Side-chain requirements for a nanobody against a bacterial FAD synthase middle domain-containing protein

The site on this bacterial FAD synthase middle domain-containing protein poses a problem of mixed chemistry. Acidic and basic side chains lie among small nonpolar ones, across helices, a loop and an adjoining strand, so a binder must cover hydrophobic surface while accommodating charges of both signs. All structures and effects described here come from computation, and none has been tested by experiment.

Target sequence: MYIFPGVPEIFRQKFDAIKERFREQPYHLRSVFVRIGEGTLADFLNDLLKNYPLLLLGSYPEFSNPDYKVKVTLESKDGGYLERALTELVARLPRDAVVRIE

Starting nanobody (VHH) sequence: QVQLVESGGGLVQAGGSLRLSCTASGYTFNIRVMAWYRQAPGKERELVAAIILGRFTMYADSVKGRFTISRDNTKNTVSLQMDSLKPEDTAVYYCNALVKTSRPTGVAEFWGQGTQVTVSS

In silico complex, binder last:
Amino acid sequence: MYIFPGVPEIFRQKFDAIKERFREQPYHLRSVFVRIGEGTLADFLNDLLKNYPLLLLGSYPEFSNPDYKVKVTLESKDGGYLERALTELVARLPRDAVVRIE
Amino acid sequence: QVQLVESGGGLVQAGGSLRLSCTASGYTFNIRVMAWYRQAPGKERELVAAIILGRFTMYADSVKGRFTISRDNTKNTVSLQMDSLKPEDTAVYYCNALVKTSRPTGVAEFWGQGTQVTVSS
């Protein structure tokens, strides 16, 4: 997914300004906290993105917390799209992998 | 592999309440998500509420505070209590289930037949 495929150099220089305005728009954000590692997660996240190519995914390992190993963030301007993507992710994961959803 | 049967739809005046019910049968052990979707004429089907892993709930912003999803684990029944109904809640409501398959990352999706909810102004 490319925001600006084939963009001339002058548009790339303005890209940072567009990113700041984009951050001011309302985003929907959900977090899923899992007890499996990023290596194990990769297949699940790749499969999810095939169905939800516009979804913004983040993966943030936690090395010092005994309760979970990775925080997964899902973001979209479209709340319904986000909520559906969340339900698919959780449905795919191993039964005991999910610790918390925010 | 999973069958979903909805009930509880009908006609109600604005400000009123309805309770929808959905009973799952078949391979219900592998159900990971049960959800309610709705579709108004000329609109896309949208998620209304979900219960995830039998524990976590989530709601569309448009219904938060008015609708409550709940589950009876012993009966494989999920209910949607709809309070403070508005004309814009008028839609066909569908029960939905996401079921884990035997494939490592696989999930299958099942739908009920839908039940009409009509909110008169």

Residues are numbered sequentially along each chain, without an antibody numbering scheme. In the starting model, the binder's CDR1 meets target T87, A91 and R95, while CDR2 spans the helix bearing target E83 to V90 and the stretch from V98 to I101. CDR3 reaches from target R84 to R92 and across to D43, F44 and D47 on another helix. Every mutation is in the binder, and each mutant is compared with the baseline, the best design up to that point.

With V33I/T105I, the modelled interface deteriorates sharply, and no reliable binding pose emerges. In the baseline, binder V33 in CDR1 rests against target T87. Binder T105 in CDR3 contacts target D43 and F44, hydrogen-bonds to D47 and makes a backbone hydrogen bond to R92. Isoleucine adds bulk at both positions and removes the hydroxyl beside D47, and either effect could be responsible.

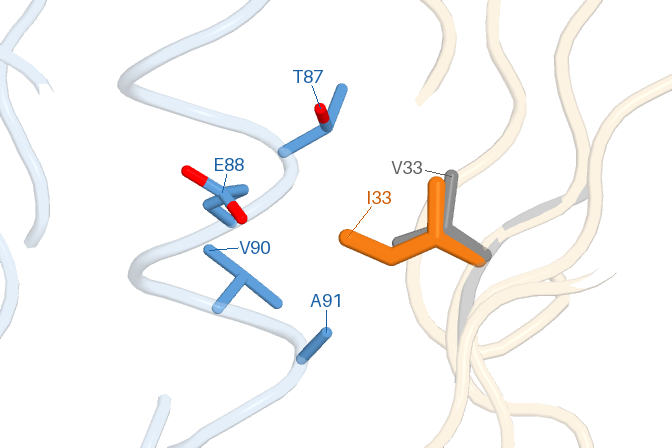
V33I, with the mutant laid onto the earlier pose, near target T87, E88, V90 and A91; the old side chain is gray, the new one orange and the target's residues blue. Only one of the repeated predictions is pictured each time, with dashes for its possible hydrogen bonds; some don't hold up in repeat predictions, and the text doesn't count them.

F29S/F56W improves the modelled interface and becomes the baseline. In CDR2, binder W56 covers target V98, V99, R100 and I101, as the phenylalanine did, and its larger ring may fill this surface better. In CDR1, the backbone hydrogen bond from binder position 29 to target R95 lapses. Binder I52 gains contact with target T87, and binder V107 with target A91. The gain cannot be assigned to either mutation alone.

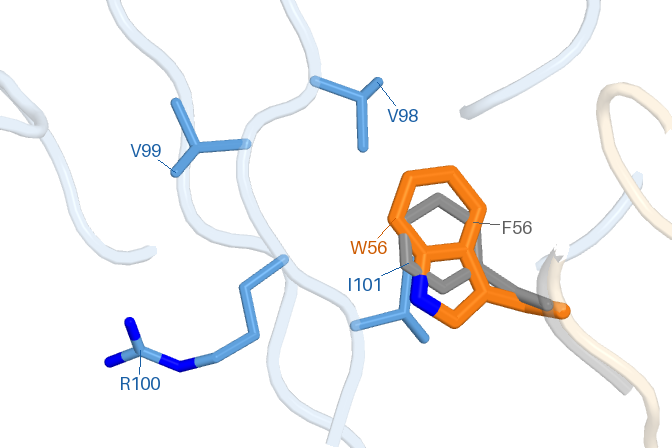
F56W beside target V98, V99, R100 and I101.

K100Q, a single mutation in CDR3, causes a large deterioration. The binder's lysine lies against target R92, whereas glutamine instead hydrogen-bonds to the backbone of R92 and L93. Binder I52 also loses target T87, and binder T105 loses target D43. The packing of lysine's long aliphatic stem appears to be worth more than the new hydrogen bonds, despite the like charges of lysine and arginine.

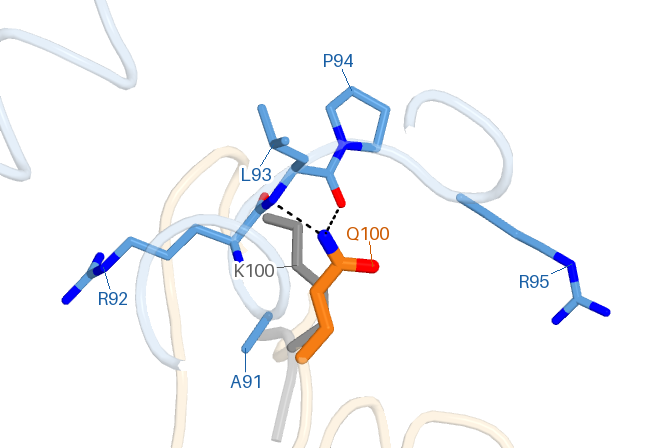
K100Q with target A91, R92, L93, P94 and R95.

The modelled interface also deteriorates greatly with A50S/L53F. Binder A50 only grazes target T87, and serine forms a hydrogen bond to it. However, binder L53 in CDR2 had rested on target V90 and V98, and phenylalanine finds no lasting contact. Binder V33 gains target A91, but binder I52 loses target T87 and I101, and binder M58 loses target E83. The added hydrogen bond seems not to offset this loosening around CDR2.

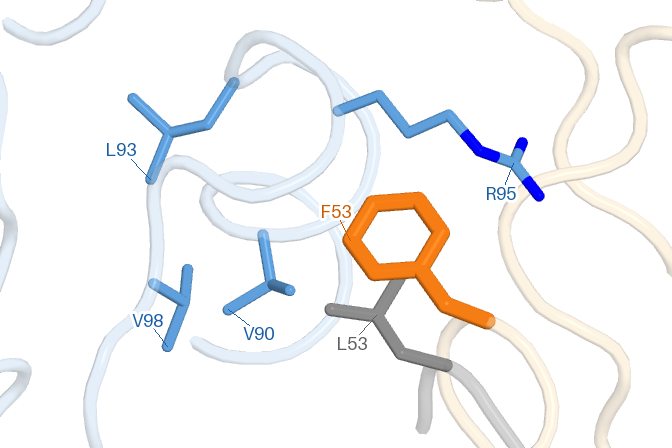
L53F near target V90, L93, R95 and V98.

For L98E/T105D, the deterioration is severe, and the binder cannot be placed with confidence. Binder L98 in CDR3 normally covers target T87 and A91, a poor setting for a carboxylate, and aspartate at binder position 105 would face target D43 and D47. Burial of charge and repulsion between acids are both plausible causes.

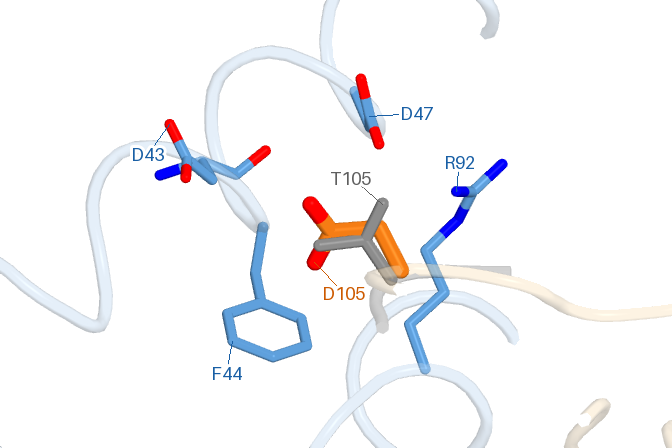
T105D, with the mutant laid onto the earlier pose, near target D43, F44, D47 and R92.

R32Q/M58Y makes the modelled interface deteriorate markedly. Binder R32 in CDR1 hydrogen-bonds to the backbone of target A91 and L93 and lies against A91 and R95. Glutamine removes the like charge next to R95 but keeps only the A91 contact. In CDR2, binder M58 spans target E83, L86 and T87, whereas the stiffer tyrosine reaches only E83. Binder K100 also trades its packing against target R92 for a hydrogen bond to the L93 backbone. Both mutations shed contacts, so both may contribute.

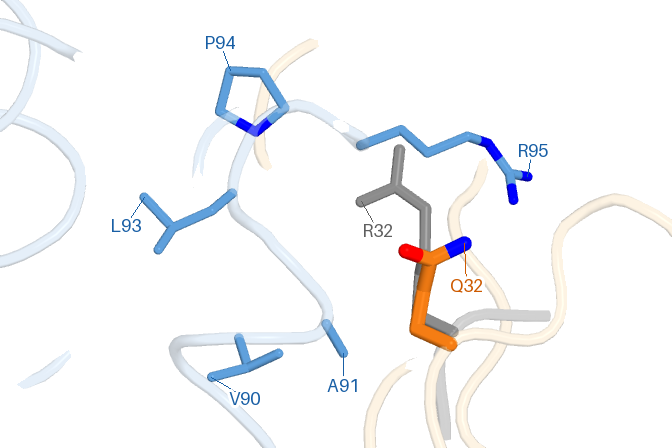
R32Q with target V90, A91, L93, P94 and R95.

Under I31E/K100S, the modelled interface deteriorates so far that no dependable pose remains. Binder I31 in CDR1 only brushes target R95, while serine is probably too short to replace binder K100 against target R92. This agrees with the earlier loss on replacing the lysine, although the glutamate may also play a part.

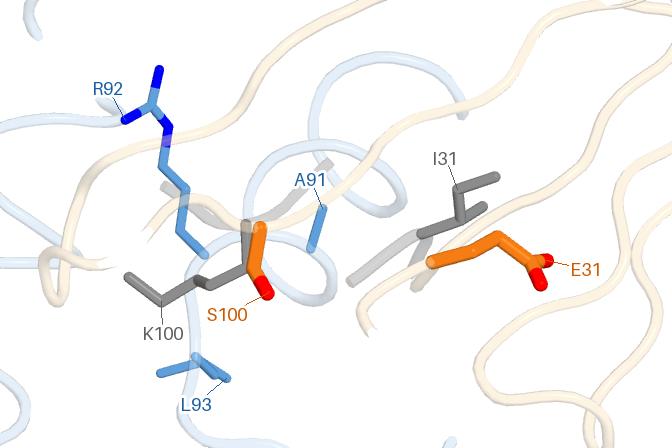
K100S and I31E, with target A91, R92 and L93.

L53N/K100R produces a steep deterioration. Asparagine at binder position 53 gives up the leucine's packing and merely skims target V90, R95 and V98. Arginine at binder position 100 hydrogen-bonds to the backbone of target R92 but lacks the lysine's packing, and binder I52 loses target T87. Retaining the positive charge at position 100 is not enough to preserve that contact in this mutant.

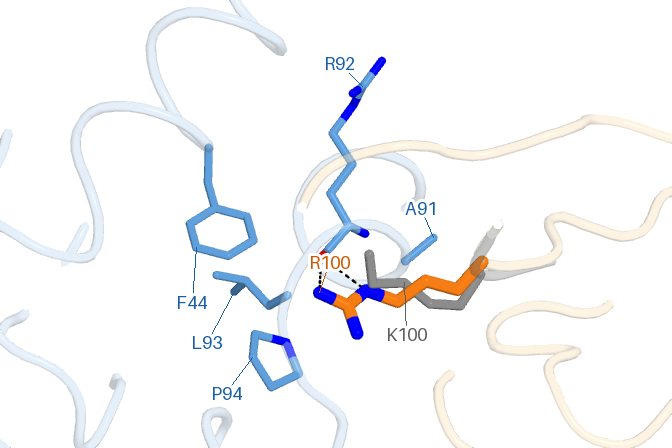
K100R with target F44, A91, R92, L93 and P94.

With P104R, the modelled interface improves, and the mutation is carried forward. The binder's proline in CDR3 makes only marginal contact with target F44 and R92. Arginine lies against target D43 and F44 and forms a salt bridge with D43. As this is the only mutation, the gain belongs to it, most likely because a long cationic side chain complements the acidic helix.

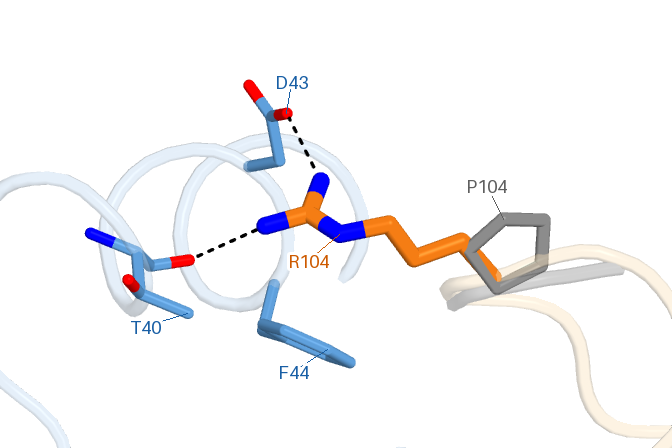
P104R beside target T40, D43 and F44.

A large deterioration follows W56V/M58H. Valine at binder position 56 keeps only a glancing contact with target I101, uncovering the surface from V98 to R100. Histidine at binder position 58 hydrogen-bonds to target R30 and E83 but abandons the methionine's packing against E83, L86 and T87. The polar contacts apparently cannot repay the lost nonpolar coverage.

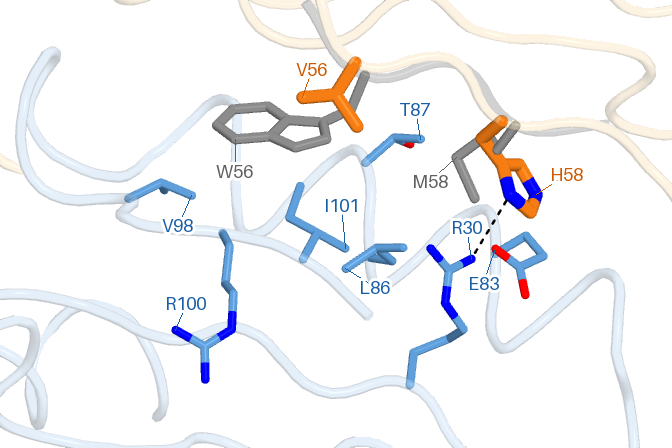
M58H and W56V, with target R30, E83, L86, T87, V98, R100 and I101.

I52L/L53D improves the modelled interface, and both CDR2 mutations enter the baseline. Binder L52 keeps target T87 and V90 but releases I101, while binder D53 exchanges contact with target V90 and V98 for a salt bridge with R95. Binder R32 and K100 gain hydrogen bonds to the backbone of target V90 and R92, respectively, and binder L98 gains target E88, although binder W56 loses target V99. Neither phenylalanine nor asparagine engaged R95 firmly, which suggests that charge matters at position 53, but the leucine may share the credit.

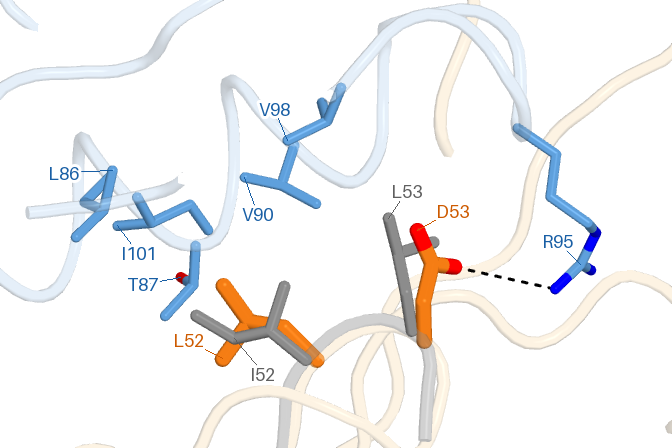
I52L and L53D, with target L86, T87, V90, R95, V98 and I101.

The modelled interface deteriorates with L52V/A108D. The shorter valine at binder position 52 holds target V90 but no longer reaches T87. Binder position 108 in CDR3 makes no persistent contact as either alanine or aspartate. Binder L98 also loses target T87, binder M58 loses target E83, and binder R103 comes close to the like charge of target R92.

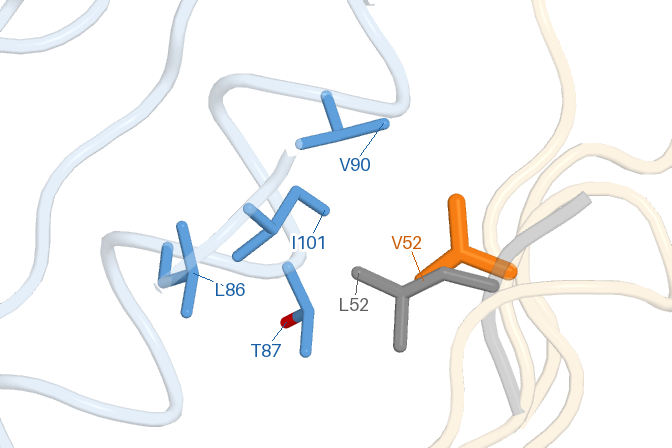
L52V near target L86, T87, V90 and I101.

L52V/G106S likewise brings a deterioration. Binder position 106 in CDR3 only grazes target R92, before and after. Binder V52 again misses target T87, as do binder M58 and L98, although binder W56 gains target R100. The backbone hydrogen bond from binder S29 to target R95, which has returned in the baseline, is lost. The recurring loss around T87 implicates the valine, though it is not tested alone.

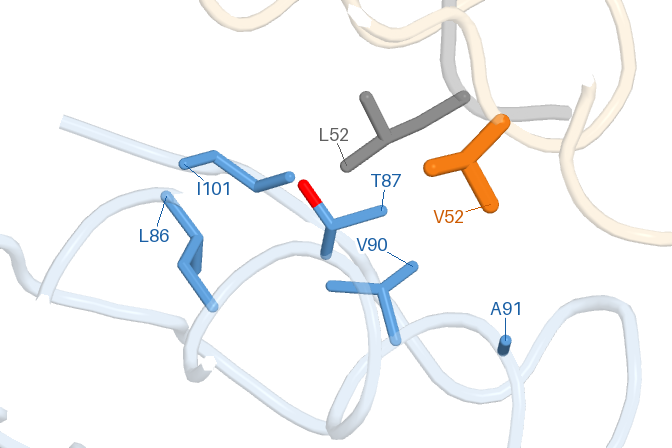
L52V with target L86, T87, V90, A91 and I101.

With W56Y/L98A, the modelled interface deteriorates substantially. Binder Y56 keeps target V98 and I101, adds R100 and hydrogen-bonds to the V99 backbone, while binder R55 bonds to the backbone of target V98. In contrast, alanine at binder position 98 gives up the leucine's cover of target T87, E88 and A91, leaving only a faint contact with A91. Binder R32 loses its hydrogen bond to target A91, and binder D53 its salt bridge with target R95. Truncation of the leucine is the likelier cause.

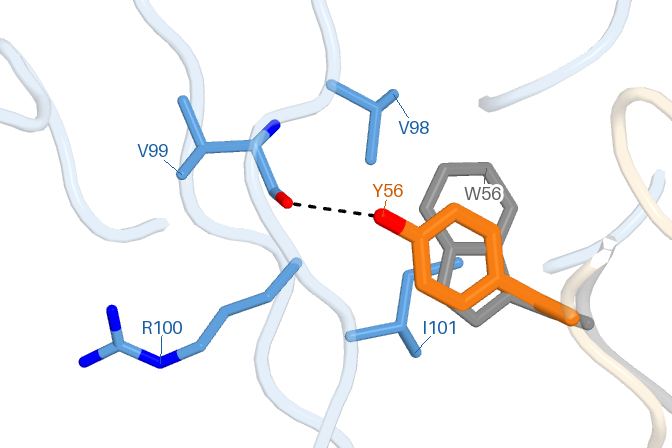
W56Y beside target V98, V99, R100 and I101.

L52I/V107D leads to a pronounced deterioration. Binder I52 retains target T87 and V90 and adds A91, and binder W56 widens its contacts. In CDR3, binder V107 had rested against target E88 and R92, and aspartate replaces this packing with a salt bridge to R92. Binder S29 and R32 lose hydrogen bonds to target R95 and V90, respectively, and binder framework residue Y37 loses target R84. An acid near E88 may be unfavorable despite the salt bridge, but the mutations are not separated.

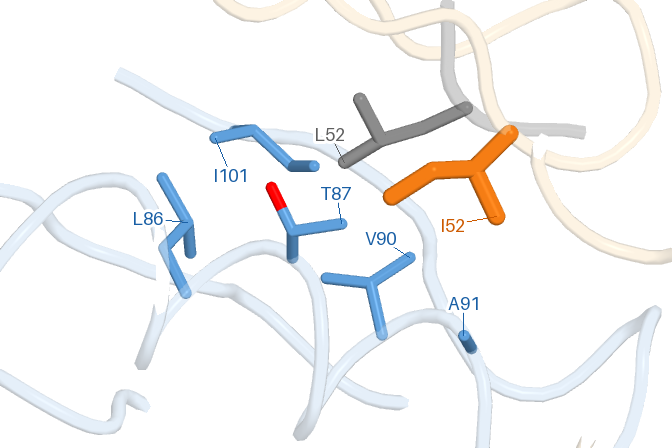
L52I with target L86, T87, V90, A91 and I101.

A50W/R104Y causes the modelled interface to deteriorate. Tryptophan at binder position 50 reaches target L86, T87 and V90, far more than alanine does, but binder V33 shifts from target T87 to A91, and binder S29 and R32 again lose hydrogen bonds to target R95 and V90. Tyrosine at binder position 104 contacts target F44 and forfeits the salt bridge with D43. Loss of that charge pair, crowding by the tryptophan, or both may explain the result.

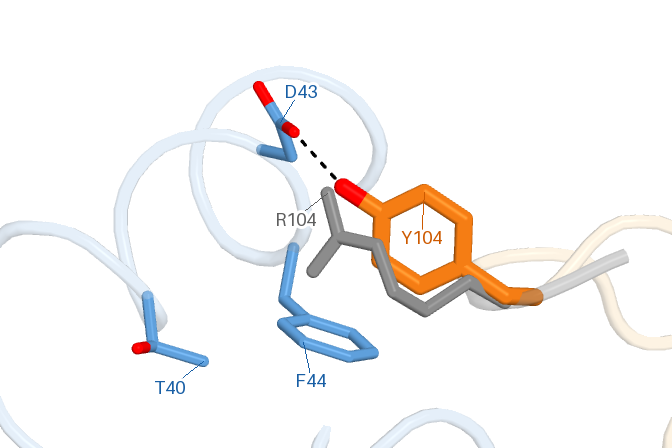
R104Y beside target T40, D43 and F44.

The best design overall carries F29S/I52L/L53D/F56W/P104R. Its modelled interface is greatly improved over the start and is predicted with confidence.

Final sequence: QVQLVESGGGLVQAGGSLRLSCTASGYTSNIRVMAWYRQAPGKERELVAAILDGRWTMYADSVKGRFTISRDNTKNTVSLQMDSLKPEDTAVYYCNALVKTSRRTGVAEFWGQGTQVTVSS

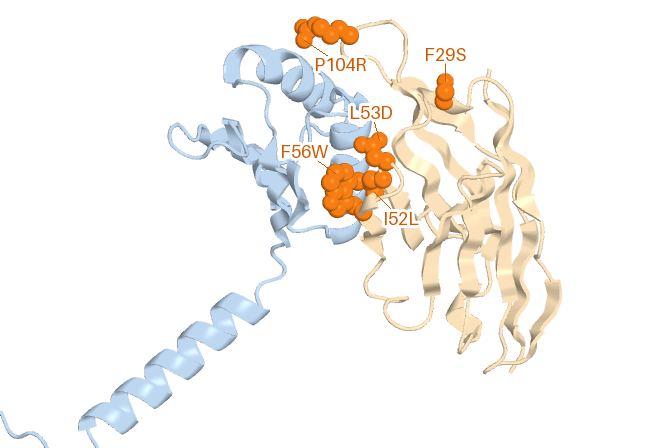
The whole final complex, with the target pale blue, the binder pale orange and the side chains that differ from the start as orange spheres.

The predictions favor a nonpolar center with matched charges at its edges. Binder L52, M58 and L98, supported by V33, cover the target helix around T87, V90 and A91, and a large aromatic residue at binder position 56, here tryptophan, covers target V98 and I101. At the edges, the models favor arginine at binder position 104 against target D43 and aspartate at binder position 53 against target R95. They also favor retaining binder R32 for its hydrogen bonds to the target backbone, K100 and V107 against target R92, and the hydroxyl of T105 beside target D47.

The changes to avoid are shorter side chains at binder positions 52, 56 and 98, acids at 98, 105 and 107, and replacement of K100, although only K100Q among these is tested in isolation. Against this target, a new hydrogen bond or salt bridge is generally not predicted to help when it comes at the cost of central packing.